# Minibinder interface with a stress-response A/B barrel protein

The binder covers a patch of two helices and their neighbouring loops on a stress-response A/B barrel domain-containing protein from Sordariomycetidae. The patch mixes charged side chains, nonpolar side chains and exposed backbone. An 81-residue minibinder meets it with its first and second helices.

Target sequence: MATPRIHRVTLFKLPDPEAQKKLLDAYETLGREQSKDGKPYLLYLCAGAATSPDMRAQGYTVAAKTEFASEEDVAFYDEQCAAHGALKKMSMTLGLAEKPLTMSFSGSPLIS

Starting binder: NKGMSKREQFLERRIEFLSKALASIIRFYKEYRENGGDPGRSDEIFIDALIKAVQNFVDDIKEYKKAEKEGDIDLIKKLIQ

Predicted starting complex, target first:
């Protein structure tokens, strides 16, 4: 039985399309450069802009989904990963009015 | 178009973008300090973000200046948007 992954959803309030594009480009860079002990360690990475207006989105315009093998990898991502550190520093240049909304949870796919 | 030259449109956009970045950086710094943040390490993160925002602005100006000198119409269009 495989151990459940740790999932993370991160939502950004960036009304400016230029800021959205820069953030999505930075997530592409994260995908290419993420490394722990010289090897990729993220099990999943997806980011995208909201596809349509929806008042339930409460002004969030970009979402990212990441998946990790363990809490150790989550801590590495948050505290030591150079690629993620670069993304965080770059994101501070985008004019965010509020910190991104971030939630982590444990789980396995309920369907295949 | 608002009757402005391409250079004016570019500069207005760059200044607006930088202004929003600086406001965001200042807000993050204040929230961090109010929540008991460590001045040594955390001030470094704030300073790095500030430097990066200004570097981005300078780099954009230099890129536009080069594109204008070389007559690179496609790059000028990209930089205004």
């Amino acid at each position: 039985m495989a151990t459940p992954r740790i999932h993370r959803v991160t939502l950004f309030k960036l009304p400016d399309p230029e800021a959205q594009k820069k953030l999505l480009d930075a997530y592409e860079t994260l995908g290419r450069e993420q490394s722990k002990d010289g090897k990729p360690y993220l099990l999943y990475l997806c980011a995208g802009a909201a596809t349509s207006p929806d008042m339930r989105a409460q002004g969030y315009t970009v979402a990212a989904k990441t998946e990790f093998a363990s809490e150790e990898d989550v801590a590495f991502y948050d505290e030591q990963c150079a690629a993620h550190g670069a993304l965080k520093k770059m994101s501070m240049t985008l004019g965010l009015a509020e910190k991104p909304l971030t939630m982590s949870f444990s789980g396995s796919p309920l369907i295949s | 178009n608002k009757g402005m030259s391409k250079r004016e449109q570019f500069l207005e956009r760059r200044i607006e973008f930088l202004s929003k970045a600086l406001a965001s950086i200042i807000r993050f710094y204040k929230e961090y300090r109010e929540n008991g943040g460590d001045p040594g390490r955390s001030d470094e993160i704030f300073i790095d973000a500030l430097i990066k925002a200004v570097q981005n602005f300078v780099d954009d100006i230099k890129e536009y200046k080069k594109a204008e000198k070389e007559g690179d119409i496609d790059l000028i269009k990209k930089l205004i948007q």

All structures here are computed, and each effect is judged from the predicted interface, not measured. Every mutant is made from and compared with the template, meaning the best design up to that point.

## Helix 2 and the edges of the patch

Ile45Phe, in binder helix 2, gives a large predicted gain. The isoleucine only grazes target Met92, whereas the phenylalanine lies against target Lys88, Lys89 and Met92. Elsewhere, binder Asp48 adds packing with target Lys89, and binder Arg27 loses its packing with target Ala97. Lysines have long hydrocarbon stems beneath their charges, and the ring probably benefits from covering these along with the methionine. This mutant becomes the template.

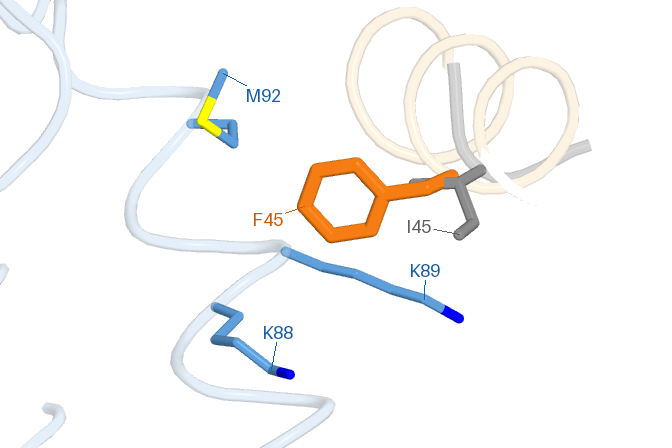
Ile45Phe, with the old side chain in gray, the new one in orange, and target Lys88, Lys89 and Met92 in blue. Here and below, any dashes link polar atoms that lie close in one sampled model; some don't hold up in repeat predictions, and the text doesn't count them.

Asn56His, farther along helix 2, is predicted to be very harmful. The asparagine makes only a glancing contact with target Thr93, yet with histidine the binder has no reliable placement on the target. The ring may be too bulky here, though so light a contact does not explain so large a loss. Asn56 stays.

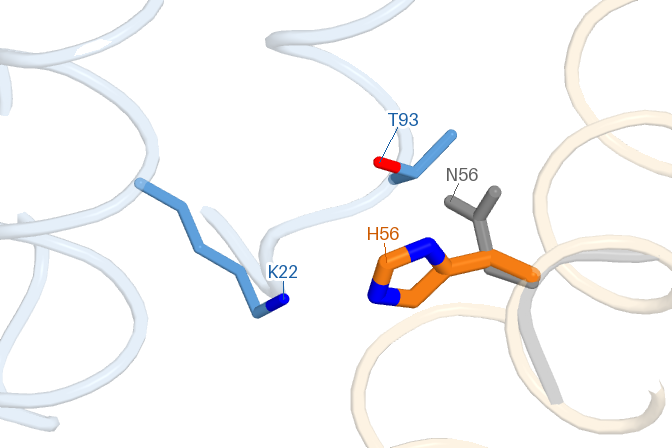
Asn56His laid onto the template's pose, near target Lys22 and Thr93.

With Glu31Ile, in helix 1, computed binding goes down sharply. The glutamate forms a salt bridge with target Lys99, which isoleucine cannot do, and the mutant's position on the target is uncertain. The charge pair plausibly helps to align the helix with the target loop, and the template keeps it.

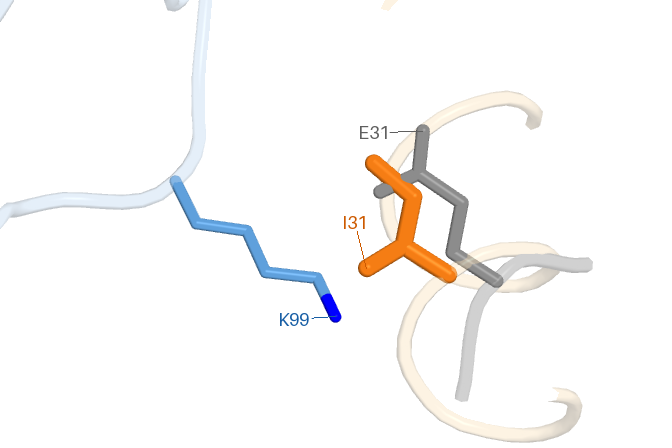
Glu31Ile superimposed on the template's pose, beside target Lys99.

Lys52Leu, in helix 2, is predicted to stabilize the complex. The lysine rests against target Thr93, and leucine keeps that contact while adding target Lys89 and Met90. A nonpolar side chain seems to suit this face of the target helix, and removing a positive charge near target Lys89 may also help. Leu52 joins Phe45 in the template.

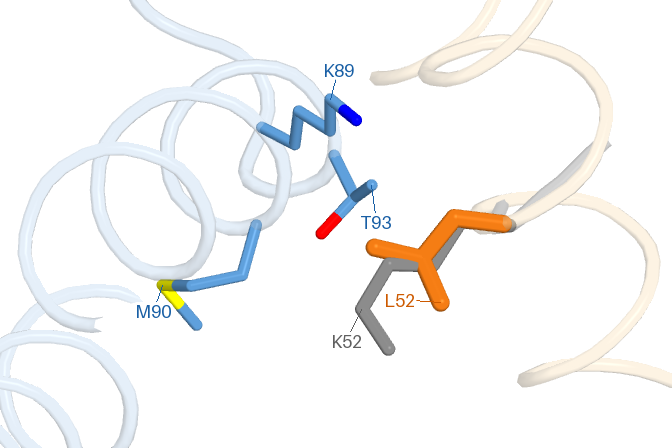
Lys52Leu with target Lys89, Met90 and Thr93.

Ala53Tyr, at the next position, brings a large predicted loss. The alanine's methyl group sits against target Thr93, and the tyrosine mutant cannot be placed with confidence. Where an alanine already reaches the target, there is probably little room for an aromatic ring. Ala53 is retained.

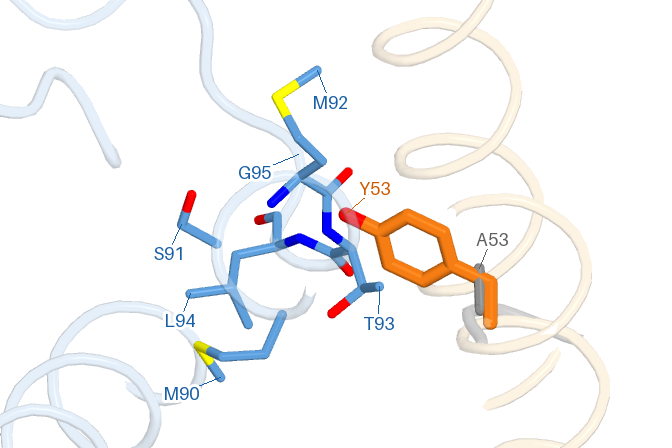
Ala53Tyr laid onto the template's pose, with the target stretch from Met90 to Gly95.

## The face of helix 1

The Arg14Lys mutant is expected to be a weaker binder. Both side chains form a salt bridge with target Glu18, while elsewhere binder Leu52 loses its contact with target Lys89. Arginine's broad guanidinium group may hold the carboxylate better than lysine's single amine, but the contacts do not settle the cause. The template keeps Arg14.

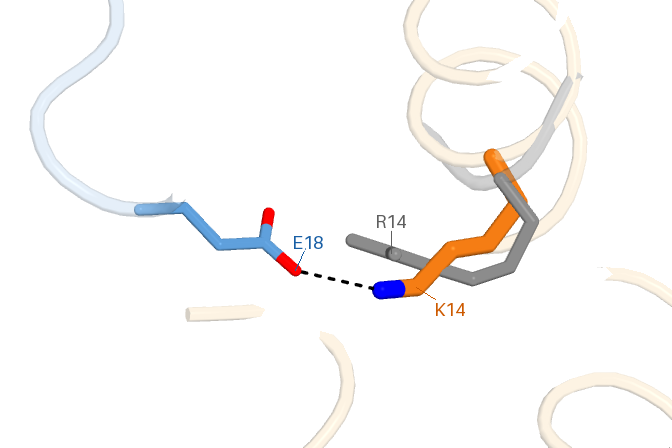
Arg14Lys beside target Glu18.

Phe17Lys, one turn along, is predicted to destabilize the complex greatly. The phenylalanine spans target Glu18, Ala19, Lys22 and Leu94, touching both helices of the patch. Lysine exchanges this packing for salt bridges with target Asp16 and Glu18. Binder Arg13 also loses its own bridge to target Glu18, and binder Leu52 parts from target Lys89. The new charge pairs apparently cannot repay the loss of the surface that the ring covers, and the replacement is dropped.

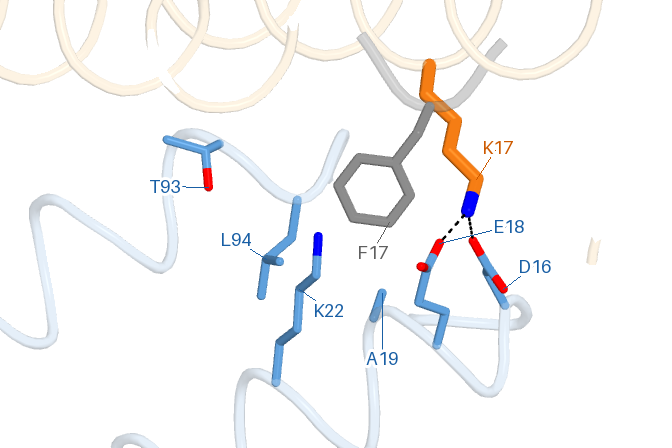
Phe17Lys among target Asp16, Glu18, Ala19, Lys22, Thr93 and Leu94.

Computed binding falls steeply with Phe28Lys. In the template, this ring nestles against target Met92 and the loop residues Leu96, Glu98 and Lys99. The lysine mutant yields no trustworthy arrangement of the two proteins, so its contacts cannot be read. A flexible, charged chain is probably a poor substitute for a broad nonpolar face beside methionine and leucine. Phe28 remains.

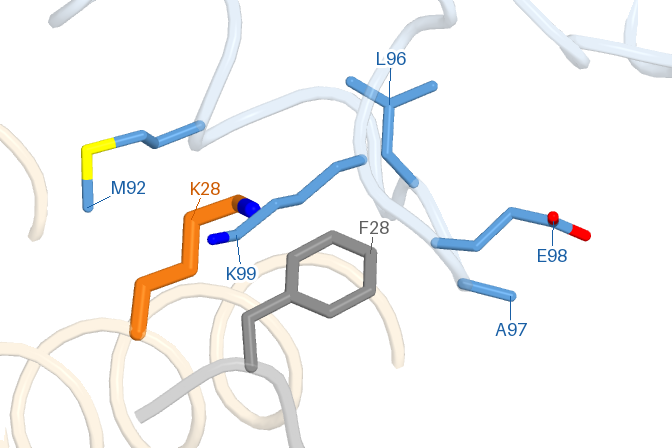
Phe28Lys with target Met92, Leu96, Ala97, Glu98 and Lys99.

Ile25Arg is predicted to be severely harmful. The isoleucine leans on target Met92, and with arginine it is unclear how the binder would sit. The likely difficulty is fitting a long, charged side chain into a nonpolar contact where it would be partly cut off from water. The template is unchanged.

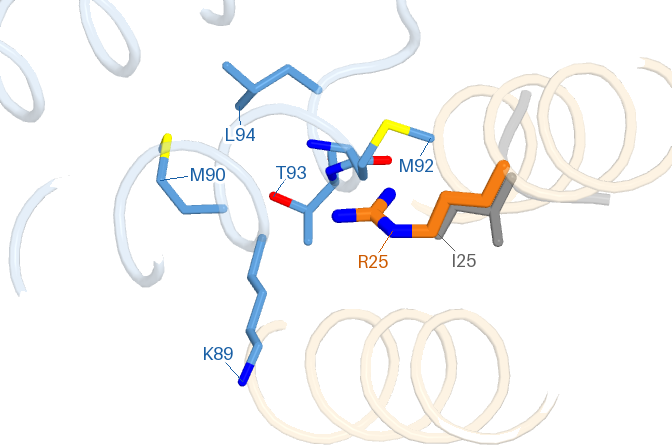
Ile25Arg superimposed on the template's pose, with target Lys89, Met90, Met92, Thr93 and Leu94.

Phe17Asn produces a large predicted loss. In place of the ring's contacts with target Glu18, Ala19, Lys22 and Leu94, the small amide only brushes Glu18. A neutral polar residue thus fares poorly just as lysine does, which suggests that missing packing matters more here than added charge. Phe17 stays.

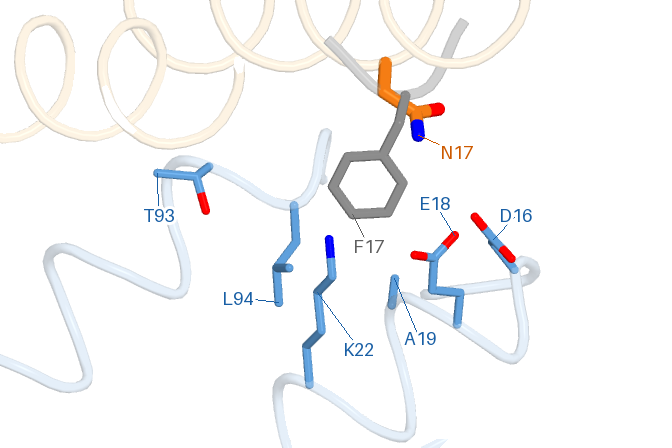
Phe17Asn with target Asp16, Glu18, Ala19, Lys22, Thr93 and Leu94.

## Helix 2 opposite target Thr93

Leu52Met is predicted to be harmless, leaving computed binding about the same. Methionine touches target Lys89, Met90 and Thr93, just as leucine does. The position appears to accept a medium-sized nonpolar side chain whether or not it is branched. With no advantage to the replacement, Leu52 is carried forward.

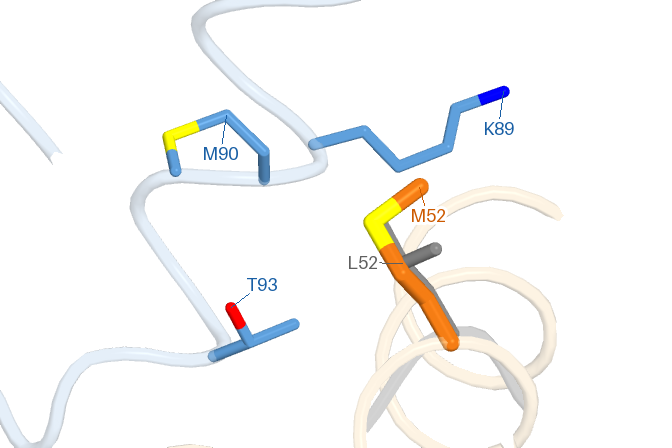
Leu52Met against target Lys89, Met90 and Thr93.

The Asn56Phe mutant is expected to be a much weaker binder. The asparagine lies just within reach of target Thr93, and phenylalanine leaves the binder without a dependable position. Polar and nonpolar rings both do badly here, so size or shape is a likelier cause than polarity, although no contact shows this. Asn56 is kept.

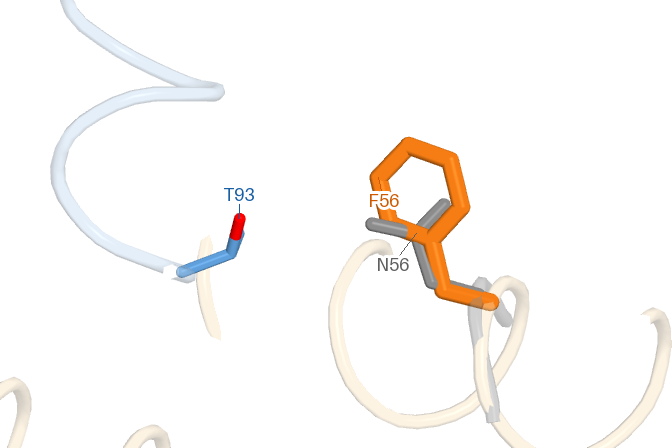
Asn56Phe laid onto the template's pose, beside target Thr93.

## The connecting loop and its flanking helices

Pro39Tyr, in the loop between binder helices 1 and 2, is predicted to be helpful. The proline has no consistent contact with the target. Tyrosine reaches target Lys88, Met92 and Pro100 and forms a hydrogen bond with target Ser91. The gain probably comes from extending the interface with a residue that can both pack and hydrogen-bond, though removing proline may also free the loop to adjust. Tyr39 enters the template alongside Phe45 and Leu52.

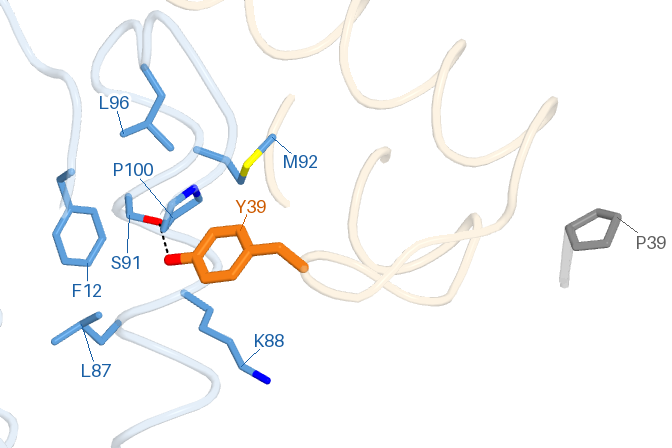
Pro39Tyr, with the old binder laid onto the new pose, among target residues including Lys88, Ser91, Met92 and Pro100.

With Phe45Gln, in helix 2, computed binding goes down. The ring's contacts with target Lys88, Lys89 and Met92 disappear, and glutamine finds no lasting partner. Binder Tyr39 also loses its packing with target Lys88 and Met92 and its hydrogen bond to Ser91. This suggests that Phe45 both covers the target and helps to seat the tyrosine. It stays in the template.

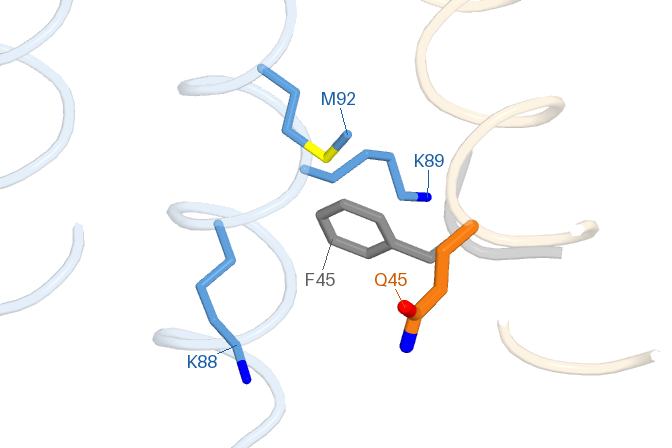
Phe45Gln with target Lys88, Lys89 and Met92.

Tyr39Met is a predicted loss. Methionine lies against target Asp78 and makes a backbone hydrogen bond with target Lys88, but gives up the tyrosine's packing with Lys88, Met92 and Pro100 and its bond to Ser91. A flexible nonpolar chain seems unable to hold the site that the ring occupies. Tyr39 is retained.

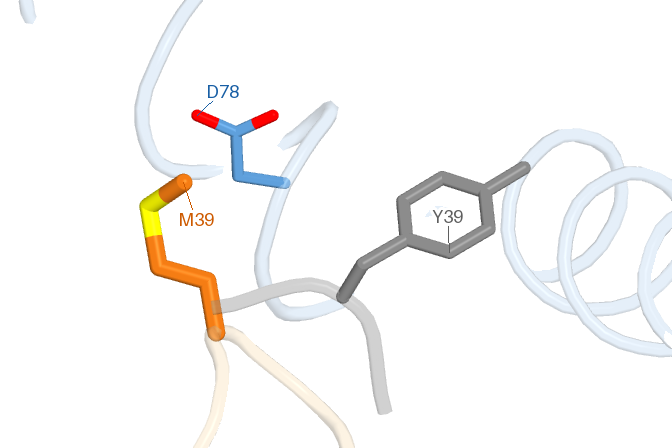
Tyr39Met near target Asp78, with the old binder laid onto the new pose.

Phe17Lys, now made in the template carrying Tyr39, is predicted to destabilize the complex. Lysine again trades packing with target Glu18, Ala19, Lys22 and Leu94 for salt bridges with Asp16 and Glu18, while binder Tyr39 picks up a contact with target Lys99. The loss is less severe than before, perhaps because the loop now gives extra support, but the template still keeps Phe17.

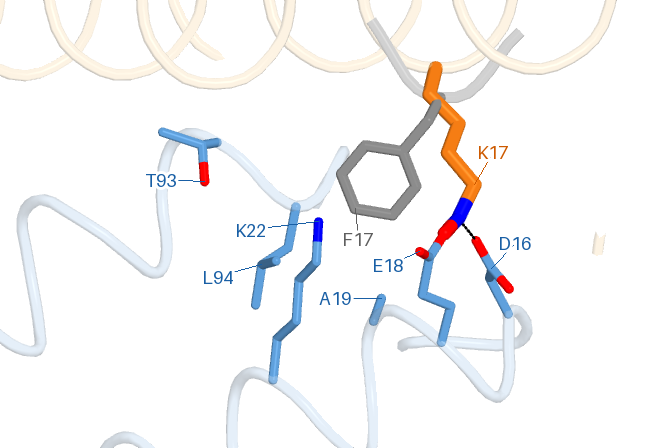
Phe17Lys beside target Asp16, Glu18, Ala19, Lys22, Thr93 and Leu94.

Ala49His, in helix 2, is predicted to be very harmful. Alanine touches target Met92, and histidine touches both Met92 and Lys89. However, binder Tyr39 loses its packing with target Lys88 and Met92, along with its hydrogen bond to Ser91. The larger side chain probably crowds a close-fitting region, so that a contact gained locally costs better ones nearby. Ala49 remains.

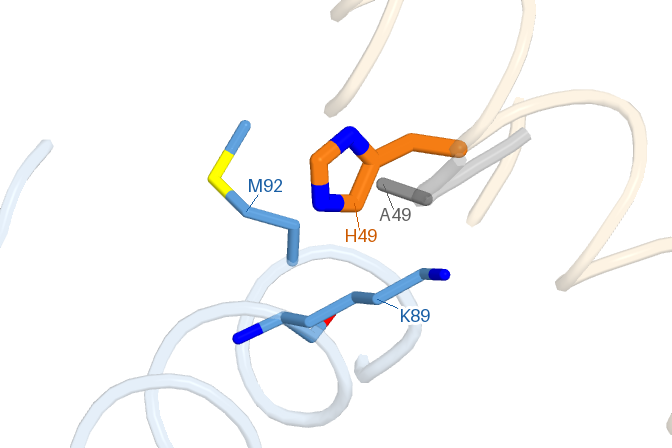
Ala49His with target Lys89 and Met92.

The Tyr39Leu mutant is expected to be a weaker binder. Leucine meets target Asp78 and Glu79 instead of Lys88, Met92 and Pro100, and the hydrogen bond to target Ser91 is gone. Together with the methionine result, this implies that nonpolar character alone is not enough, although neither mutant separates the role of the ring from that of its hydroxyl. The replacement is not adopted.

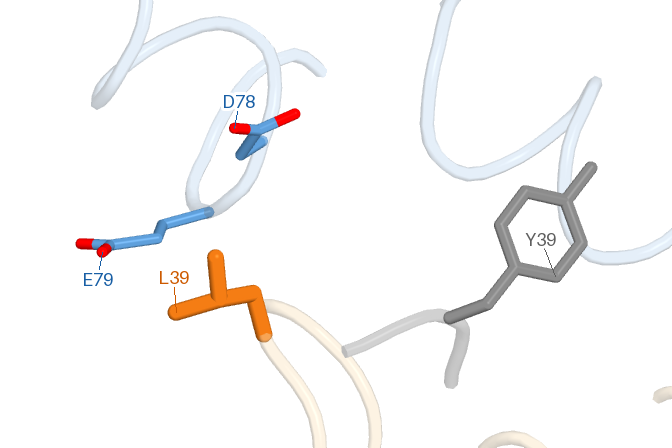
Tyr39Leu near target Asp78 and Glu79, with the old binder laid onto the new pose.

## The whole interface

The best design of the series is Pro39Tyr/Ile45Phe/Lys52Leu. It is expected to be a much stronger binder than the starting design, and its interface is predicted with confidence.

Final binder: NKGMSKREQFLERRIEFLSKALASIIRFYKEYRENGGDYGRSDEFFIDALILAVQNFVDDIKEYKKAEKEGDIDLIKKLIQ

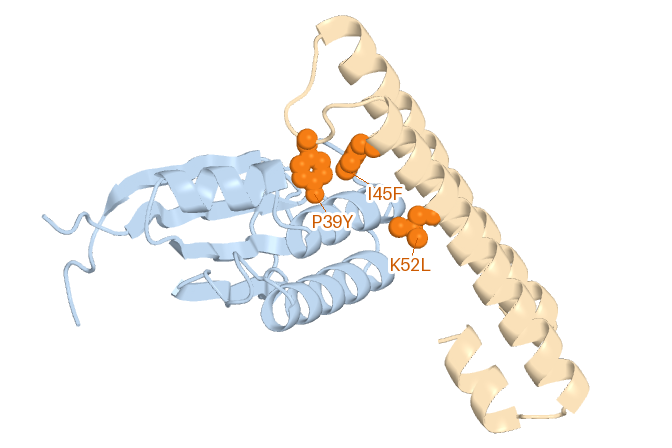
The final complex, with the target in pale blue, the binder in pale orange and the side chains that differ from the start as orange spheres.

The predictions favor a binder that surrounds target Met92 with nonpolar surface, supplied here by binder Ile25, Phe28, Tyr39, Phe45, Phe46 and Ala49. Among the residues tried, aromatic ones are preferred wherever a side chain spans a broad area: phenylalanine at 17 across the two target helices, at 28 against the target loop and at 45 beside target Lys88 and Lys89, and tyrosine at 39, where it also bonds to target Ser91. Binder position 52 is best served by leucine or methionine over target Met90 and Thr93, while positions 49 and 53 favor the small side chain of alanine.

Around this core, the predictions favor binder Arg14 opposite target Glu18, glutamate at 31 and asparagine at 56, although the last two make no prominent contact in the final model. Binder Ser24 and Arg27 hydrogen-bond to the backbone of the target loop, but no mutant tests them. The replacements to avoid, by these predictions, are charged or polar side chains at binder positions 17, 25, 28 and 45, rings at 49, 53 and 56, and aliphatic substitutes for Tyr39. New salt bridges at position 17 are not predicted to make up for lost aromatic packing.